Biochemist: A methionine in a loop stands out at this site on an archaeal glutaredoxin-like protein of the YruB family. The target sequence is: MTKEHKVSLYRTRSCIWCHKTAELFKEKGIKFKEVWVDQDHKAAQEMIKKSGQMGVPVIEIDGQIIVGYDVEAFKKLLKFN

The starting antibody Fv is: VH: EVQLVESGGGLVQPGGSLRLSCAASEFTFDDYAMSWVRQAPGKGLEWVSVILPADITNYADSVKGRFTISRDSSKNTLYLQMNSLRAEDTAVYYCARWSLGDDSPYWGQGTLVTVSS VL: DIQMTQPPSPLFASVGDRVTITCRASQSVFQFLAWYQQKPGKAPKLLIYKVPILASGVPSRFSGSGSETEFTLTISSLQPDDFATYYCQQNYGGKYTFGQGTKVEIK

A model of the two together, with the target as the first chain:
């Protein structure tokens, strides 16, 4: 049984909470794609359309959008402690 | 340096309309959120409306249905169309620009709207 | 529909005091909380964004703490330039709601 999830982290280089999210996912062995919205204007607009706001981090887990460093949502959707 | 200059304020009767403008210097509107924030005399700041990239708009409940935010990127100008004005809409109206990540806001100097008989 | 509540104004303090200003959100805004300083006749100035990040050019005596629903702005040693009104603002979910403000006045 695989516990693979499709995870994207929308982030900027200067975002402390994005770094904390990436470090948590690495610590928990969660595979994820980083989307650098400060470098890619189309990706930024995609994030804004999906989340309805401009703040980072935004995390997409299997099509669900989480805004901010929401550890309880990460635990629930990614099934870790 | 980014400059934001509001105009279009003035005295108007209750039930009337005004259109505020915010002229912006030298940046691409498509990449920024632009907002209106107002401050009634002697009172605190109140967010009014925002227009995001991809023209997504949000409004404070107190103005929804009466106010419309829009922008013309070819003129680097933000607008606030205010209809059905009430006495409680009396305030200085600031335009503000927000960058991606909601940091580095720039503020205009404000324009006064007075709604009075 | 998130409401931001700050303590009643004014807050009286003396130069050199440690000043704390609280802000409470009616529901979680996670870390999407900013603090602004405003002086009469001037546009607001950003101090803290996405608590606890200090904005560029802001003196290190300012700090922000908290998360979710309870937040604090701290001025470690009040300076004469710090007598002003302070607003918290949430920007979770694409609305930018302010608290009513807390004015710091000389004791």
């Amino acid at each position: 049984m695989t516990k693979e999830h499709k995870v994207s982290l929308y982030r900027t280089r200067s975002c402390i909470w994005c770094h904390k999210t990436a470090e948590l996912f690495k610590e928990k062995g969660i595979k994820f794609k980083e989307v650098w919205v400060d470098q890619d204007h189309k990706a930024a607009q995609e994030m804004i359309k999906k989340s309805g706001q401009m703040g980072v981090p935004v995390i997409e887990i299997d099509g669900q959008i989480i805004v901010g460093y929401d550890v309880e949502a990460f635990k629930k959707l990614l099934k870790f402690n | 340096e980014v400059q934001l200059v509001e105009s279009g304020g003035g005295l108007v009767q209750p039930g009337g309309s005004l259109r505020l403008s915010c002229a912006a210097s030298e940046f691409t509107f498509d990449d920024y959120a632009m907002s209106w924030v107002r401050q009634a005399p002697g009172k605190g700041l109140e967010w009014v409306s925002v227009i995001l990239p991809a023209d997504i708009t949000n409004y404070a409940d107190s103005v929804k249905g009466r106010f419309t935010i829009s922008r013309d990127s070819s003129k680097n100008t933000l607008y606030l169309q205010m209809n059905s004005l009430r006495a409680e809409d009396t305030a200085v109206y600031y335009c503000a620009r927000w960058s991606l990540g909601d940091d580095s806001p720039y503020w205009g100097q404000g324009t006064l709207v007075t709604v009075s008989s | 529909d998130i409401q931001m509540t700050q303590p009643p104004s004014p807050l009286f303090a003396s130069v050199g005091d440690r000043v704390t200003i609280t802000c409470r959100a009616s529901q979680s805004v996670f870390q999407f909380l900013a603090w602004y300083q405003q002086k009469p006749g001037k546009a607001p100035k950003l101090l803290i964004y996405k608590v606890p990040i200090l904005a560029s050019g802001v003196p290190s005596r300012f700090s922000g703490s908290g998360s979710e629903t309870e937040f604090t702005l701290t001025i470690s040693s009040l300076q004469p330039d710090d007598f002003a009104t302070y607003y918290c603002q949430q920007n979770y979910g694409g609305k930018y709601t302010f608290g009513q403000g807390t004015k710091v006045e000389i004791k």

Structural biologist: That is target M54, numbering each chain sequentially. Antibody residues carry VH or VL; unlabelled residues are the target's. All structures and binding changes here are computed predictions, not measurements.

Biochemist: Are VH N to R at position 58, VH S to D at 99 and VL P to I at 52 tolerated together?

Structural biologist: Yes, predicted affinity even improves, making this the running best. VH N58 only grazes G52, while the longer arginine hydrogen-bonds to its backbone. VH 99 stays marginal, and VL 52 loosens against W17 as VL K50 packs there. The new bond plausibly helps, but no substitution is isolated.

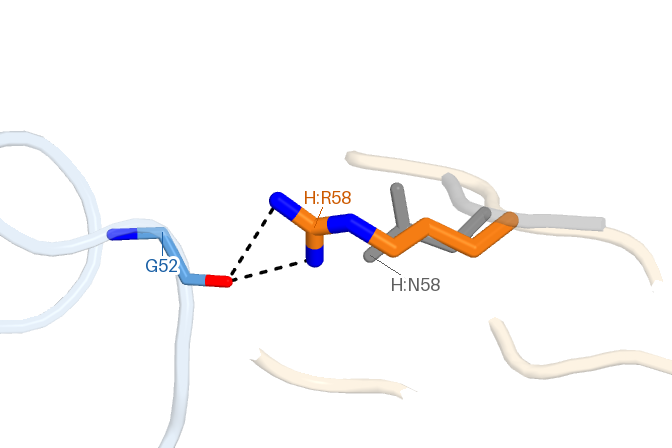
VH N to R at position 58 near target G52, with the old side chain gray, the new orange and target residues blue. Dashes in these pictures mark polar contacts in a single prediction; the discussion ignores those that don't recur across predictions.

Biochemist: Do VH A to L at position 33, VH L to I at 100 and VL Y to T at 92 help or hurt?

Structural biologist: They hurt predicted binding badly. Both VH positions keep their partners, including M54, but the short threonine loses the tyrosine's packing on V67. That loss or altered fit around M54 could be responsible.

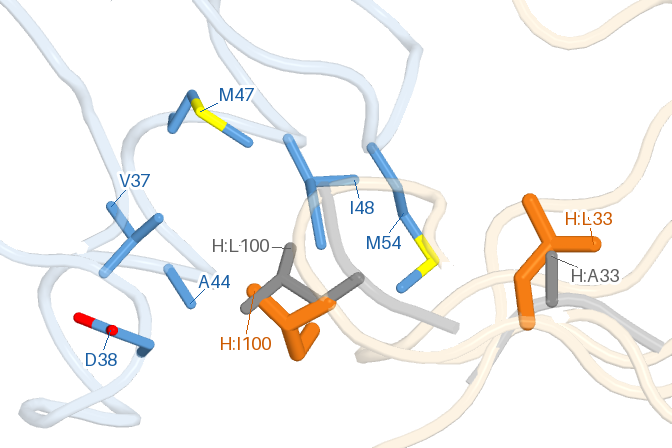
VH L to I at position 100 and A to L at 33, with target V37, A44 and M54.

Biochemist: Is VH L to P at position 100 a stronger or weaker candidate?

Structural biologist: Weaker, the prediction suggests. Leucine in this CDR-H3 position spans V37, A44 and M54; proline retains only M54. This hydrophobic patch seems to need a longer reach.

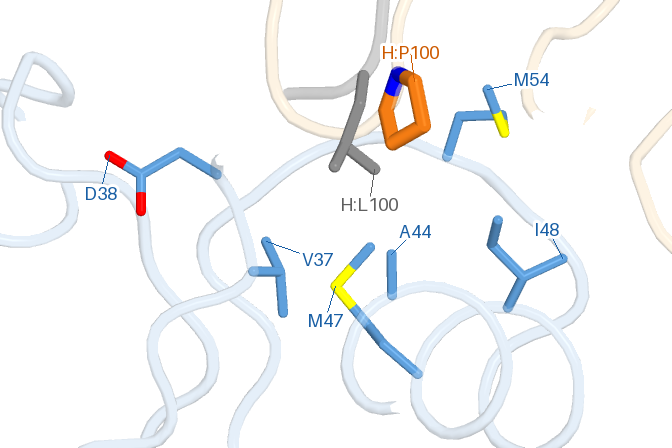
VH L to P at position 100, with target V37, A44 and M54.

Biochemist: Before I order VH D to N at position 103, does it hurt binding?

Structural biologist: No, it is predicted to help and becomes the running best. Aspartate has no stable contact, whereas asparagine brushes M54 and G55. VH G101 also adds a backbone hydrogen bond to V56, so removing the charge may let CDR-H3 settle closer.

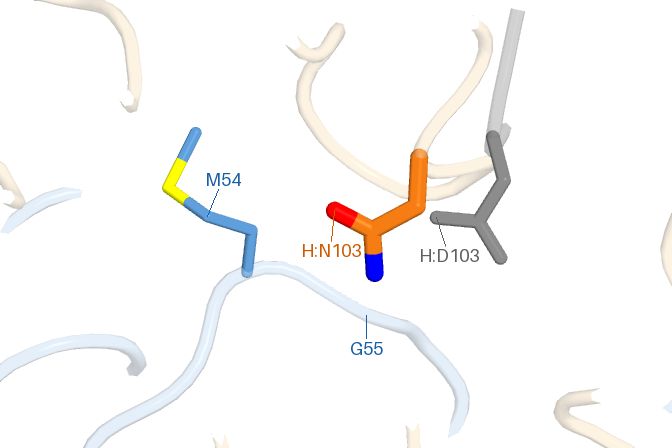
VH D to N at position 103, with target M54 and G55.

Biochemist: Do VH A to G at position 33, VL I to F at 52 and VL Y to K at 92 leave binding unchanged?

Structural biologist: No, predicted binding drops. Phenylalanine gains packing on I16 and W17, but glycine nearly loses M54 and lysine gives up V67. Those losses may outweigh the gain.

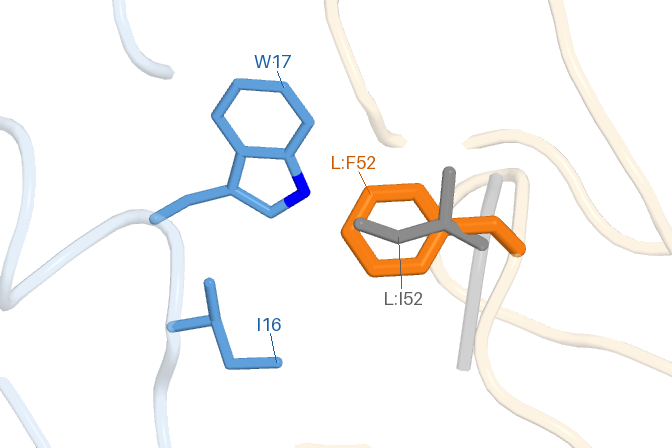
VL I to F at position 52, with target I16 and W17.

Biochemist: Are VH G to W at position 101 and VH N to S at 103 tolerated?

Structural biologist: No, modelled affinity falls. Tryptophan packs on T12, V37, D38, A44 and M47, but the glycine's backbone bonds to M54 and V56 disappear. VH L100 loses V37 and A44, and serine makes no lasting contact. The added bulk seems to displace existing interactions.

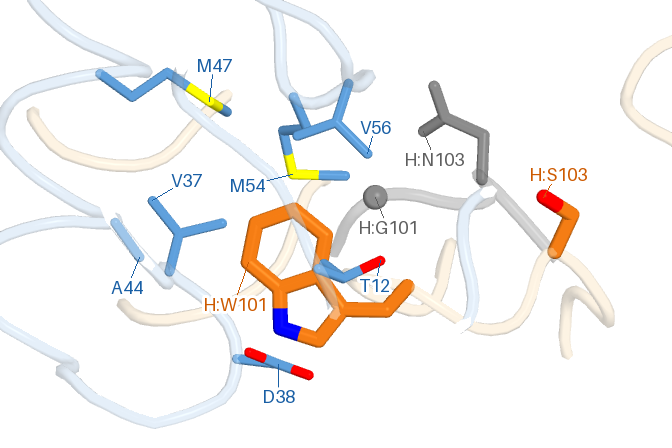
VH G to W at position 101 and N to S at 103, with target V37, A44, M54 and V56.

Biochemist: Do VH G to K at position 101 and VL G to S at 93 help or hurt?

Structural biologist: They hurt sharply in the prediction. Both backbone bonds vanish again, and lysine merely skims T12, S14 and D38. VL 93 stays peripheral, near Q53.

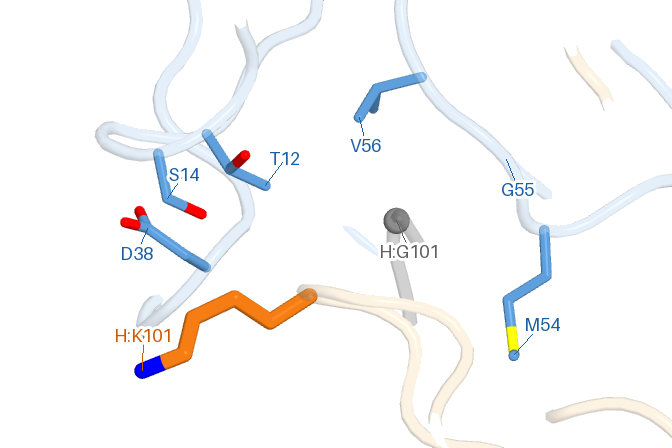
VH G to K at position 101, with target T12, S14, D38, M54 and V56.

Biochemist: Is VH G to S at position 101 alone stronger or weaker?

Structural biologist: Much weaker, by prediction. Even serine loses both backbone bonds, and VH L100 slips off A44. I infer that this close approach needs glycine's small size or backbone flexibility.

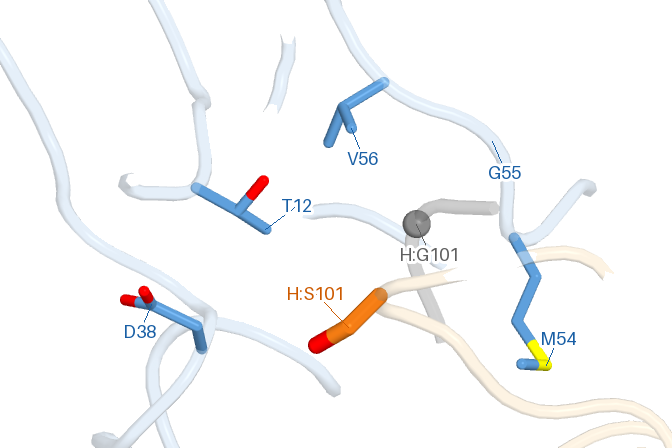
VH G to S at position 101, with target M54, G55 and V56.

Biochemist: Before I order VL Q to Y at position 31, does it hurt?

Structural biologist: Yes, predicted binding suffers greatly. Tyrosine in this CDR-L1 position still packs on W17 and Y69 but lacks glutamine's hydrogen bond to the Y69 backbone. VH G101 and VL F32 also lose V56, suggesting that the amide helps seat the wider interface.

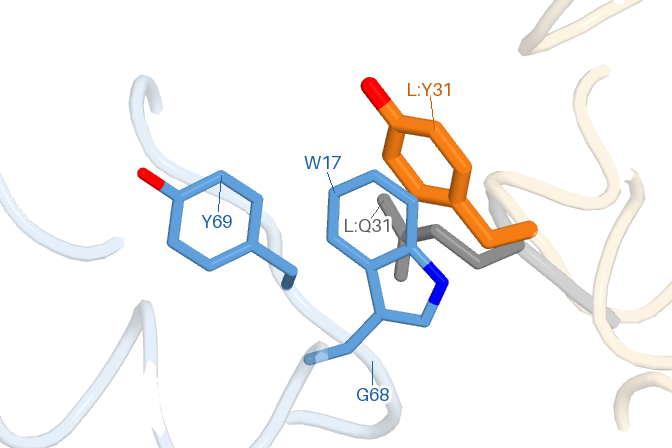
VL Q to Y at position 31, with target W17, G68 and Y69.

Biochemist: Do VH F to I at position 29 and VL F to K at 30 leave binding unchanged?

Structural biologist: No, predicted binding rises, and both enter the running best. VL F30 simply packs on D70; lysine keeps that contact and adds a salt bridge to it, plus a hydrogen bond to the V67 backbone. VH 29 has no stable contact either way, so lysine is the likelier contributor, though it is not isolated.

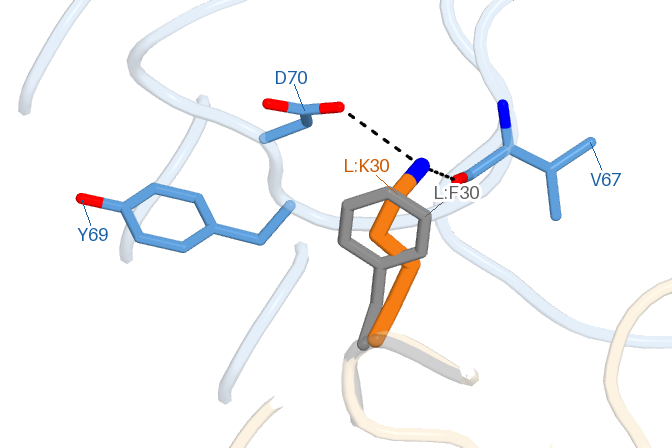
VL F to K at position 30, with target V67, Y69 and D70.

Biochemist: Is VH N to D at position 103 tolerated in this background?

Structural biologist: No, computed affinity declines. The restored aspartate leaves M54 and G55 and only grazes S14, supporting a preference for the neutral amide.

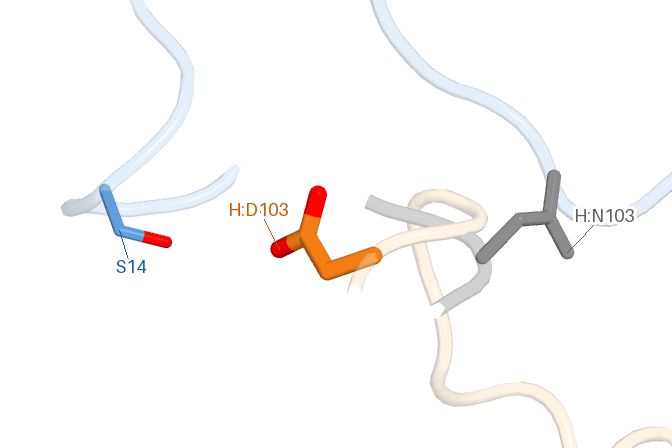
VH N to D at position 103 near target S14, with the old binder laid onto the new pose.

Biochemist: Do VH D to S at position 102, VL K to H at 30 and VL I to A at 53 help or hurt?

Structural biologist: They are predicted to hurt. Histidine packs on D70 without the salt bridge or the V67 bond, alanine scarcely reaches I16, and serine loses a faint S14 contact. Any of these could contribute.

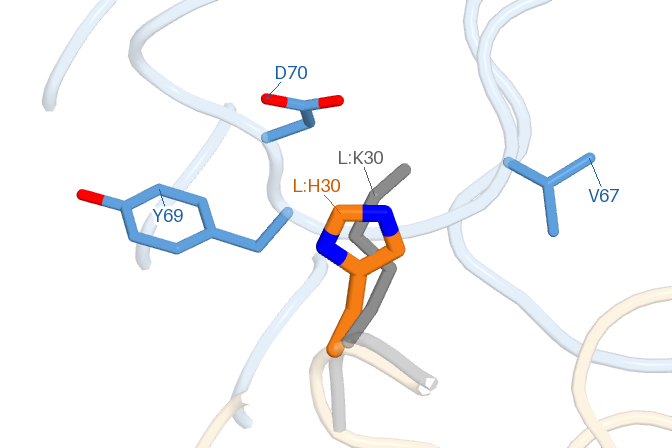
VL K to H at position 30, with target V67, Y69 and D70.

Biochemist: Is the variant with VH D to N at position 99 and VL Y to V at 96 stronger or weaker?

Structural biologist: Weaker, as modelled. VH 99 still brushes M54, while VL 96 loses its light touch there. VL K30 also loses its V67 bond, so the effect may be indirect.

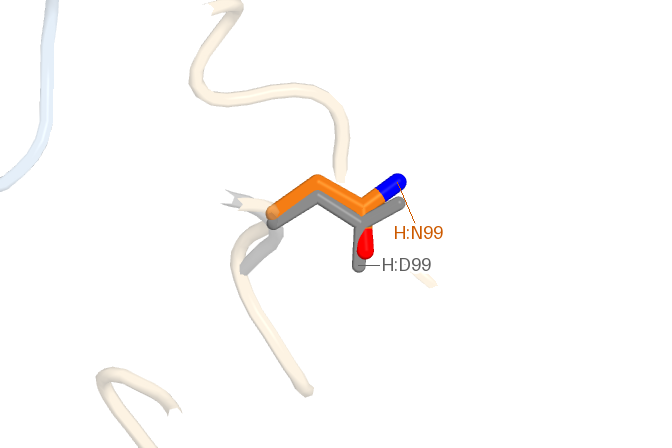
VH D to N at position 99, with no target residue close enough to draw.

Biochemist: Before I order VL G to K at position 94, does it hurt?

Structural biologist: Yes, expected binding suffers. Glycine in CDR-L3 skirts G52 and Q53; lysine finds no steady partner, and VH L52 loses M54. A long side chain may disturb how these loops meet.

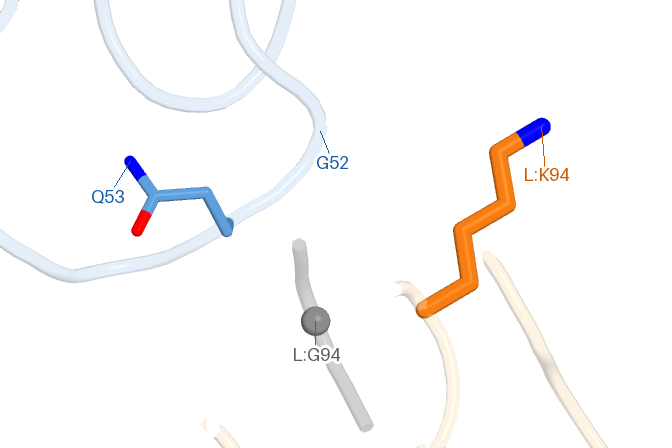
VL G to K at position 94, with target G52 and Q53.

Biochemist: Do VL F to Y at position 32 and VL Y to W at 96 leave binding unchanged?

Structural biologist: No, predicted binding falls steeply. VL 32 keeps G55, V67 and G68 but loses V56, and VL 96 no longer brushes M54. The added hydroxyl or the larger ring may fit poorly; this variant cannot separate them.

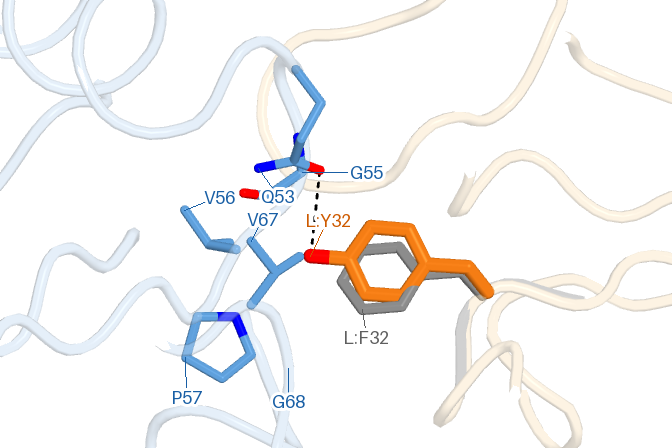
VL F to Y at position 32, with target G55, V56, V67 and G68.

Biochemist: Are VH N to S at position 103 and VL K to R at 30 tolerated?

Structural biologist: No, predicted affinity slips. Arginine keeps the D70 salt bridge but not the V67 bond. Serine leaves M54 and G55, and VH G101 loses its V56 bond. Preserving the charge does not appear sufficient in this pairing.

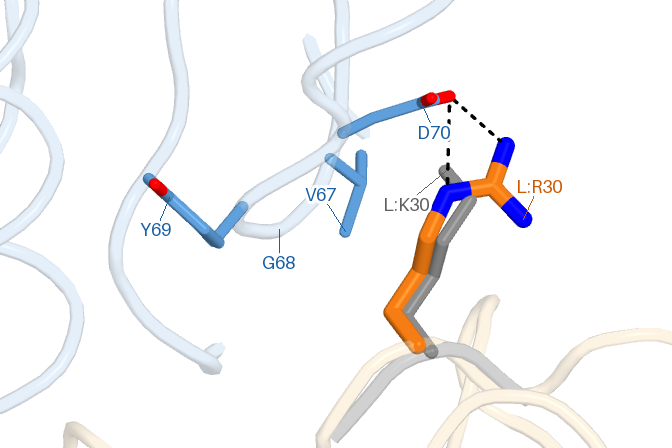
VL K to R at position 30, with target V67 and D70.

Biochemist: Which design is best overall?

Structural biologist: The one carrying VH I29, R58, D99 and N103 with VL K30 and I52. Its modelled interface is confident, and its predicted binding is far better than the start's: VH: EVQLVESGGGLVQPGGSLRLSCAASEFTIDDYAMSWVRQAPGKGLEWVSVILPADITRYADSVKGRFTISRDSSKNTLYLQMNSLRAEDTAVYYCARWDLGDNSPYWGQGTLVTVSS VL: DIQMTQPPSPLFASVGDRVTITCRASQSVKQFLAWYQQKPGKAPKLLIYKVIILASGVPSRFSGSGSETEFTLTISSLQPDDFATYYCQQNYGGKYTFGQGTKVEIK

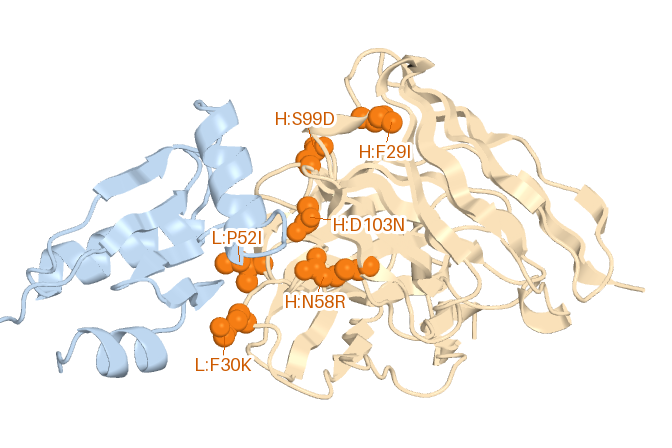
The final complex, target pale blue and binder pale orange, with side chains that differ from the start as orange spheres.

Biochemist: What does this target want from a binder?

Structural biologist: The predictions favor hydrophobic packing around M54, combined with hydrogen bonds to the target's backbone. In VH, that means glycine at 101 against M54 and V56, leucine at 100 across V37, A44 and M54, and asparagine rather than aspartate at 103. In VL, glutamine at 31 bonds to Y69, while K50 bonds to W17 and V56.

Evidence from combined substitutions also supports VL K30 beside D70, VH R58 reaching G52, VH A33 on M54, VL I53 on I16, and aromatic VL F32 and Y92 on V67. The predictions argue against side chains at VH 101, proline at VH 100, lysine at VL 94, and trading backbone hydrogen bonds for bulk.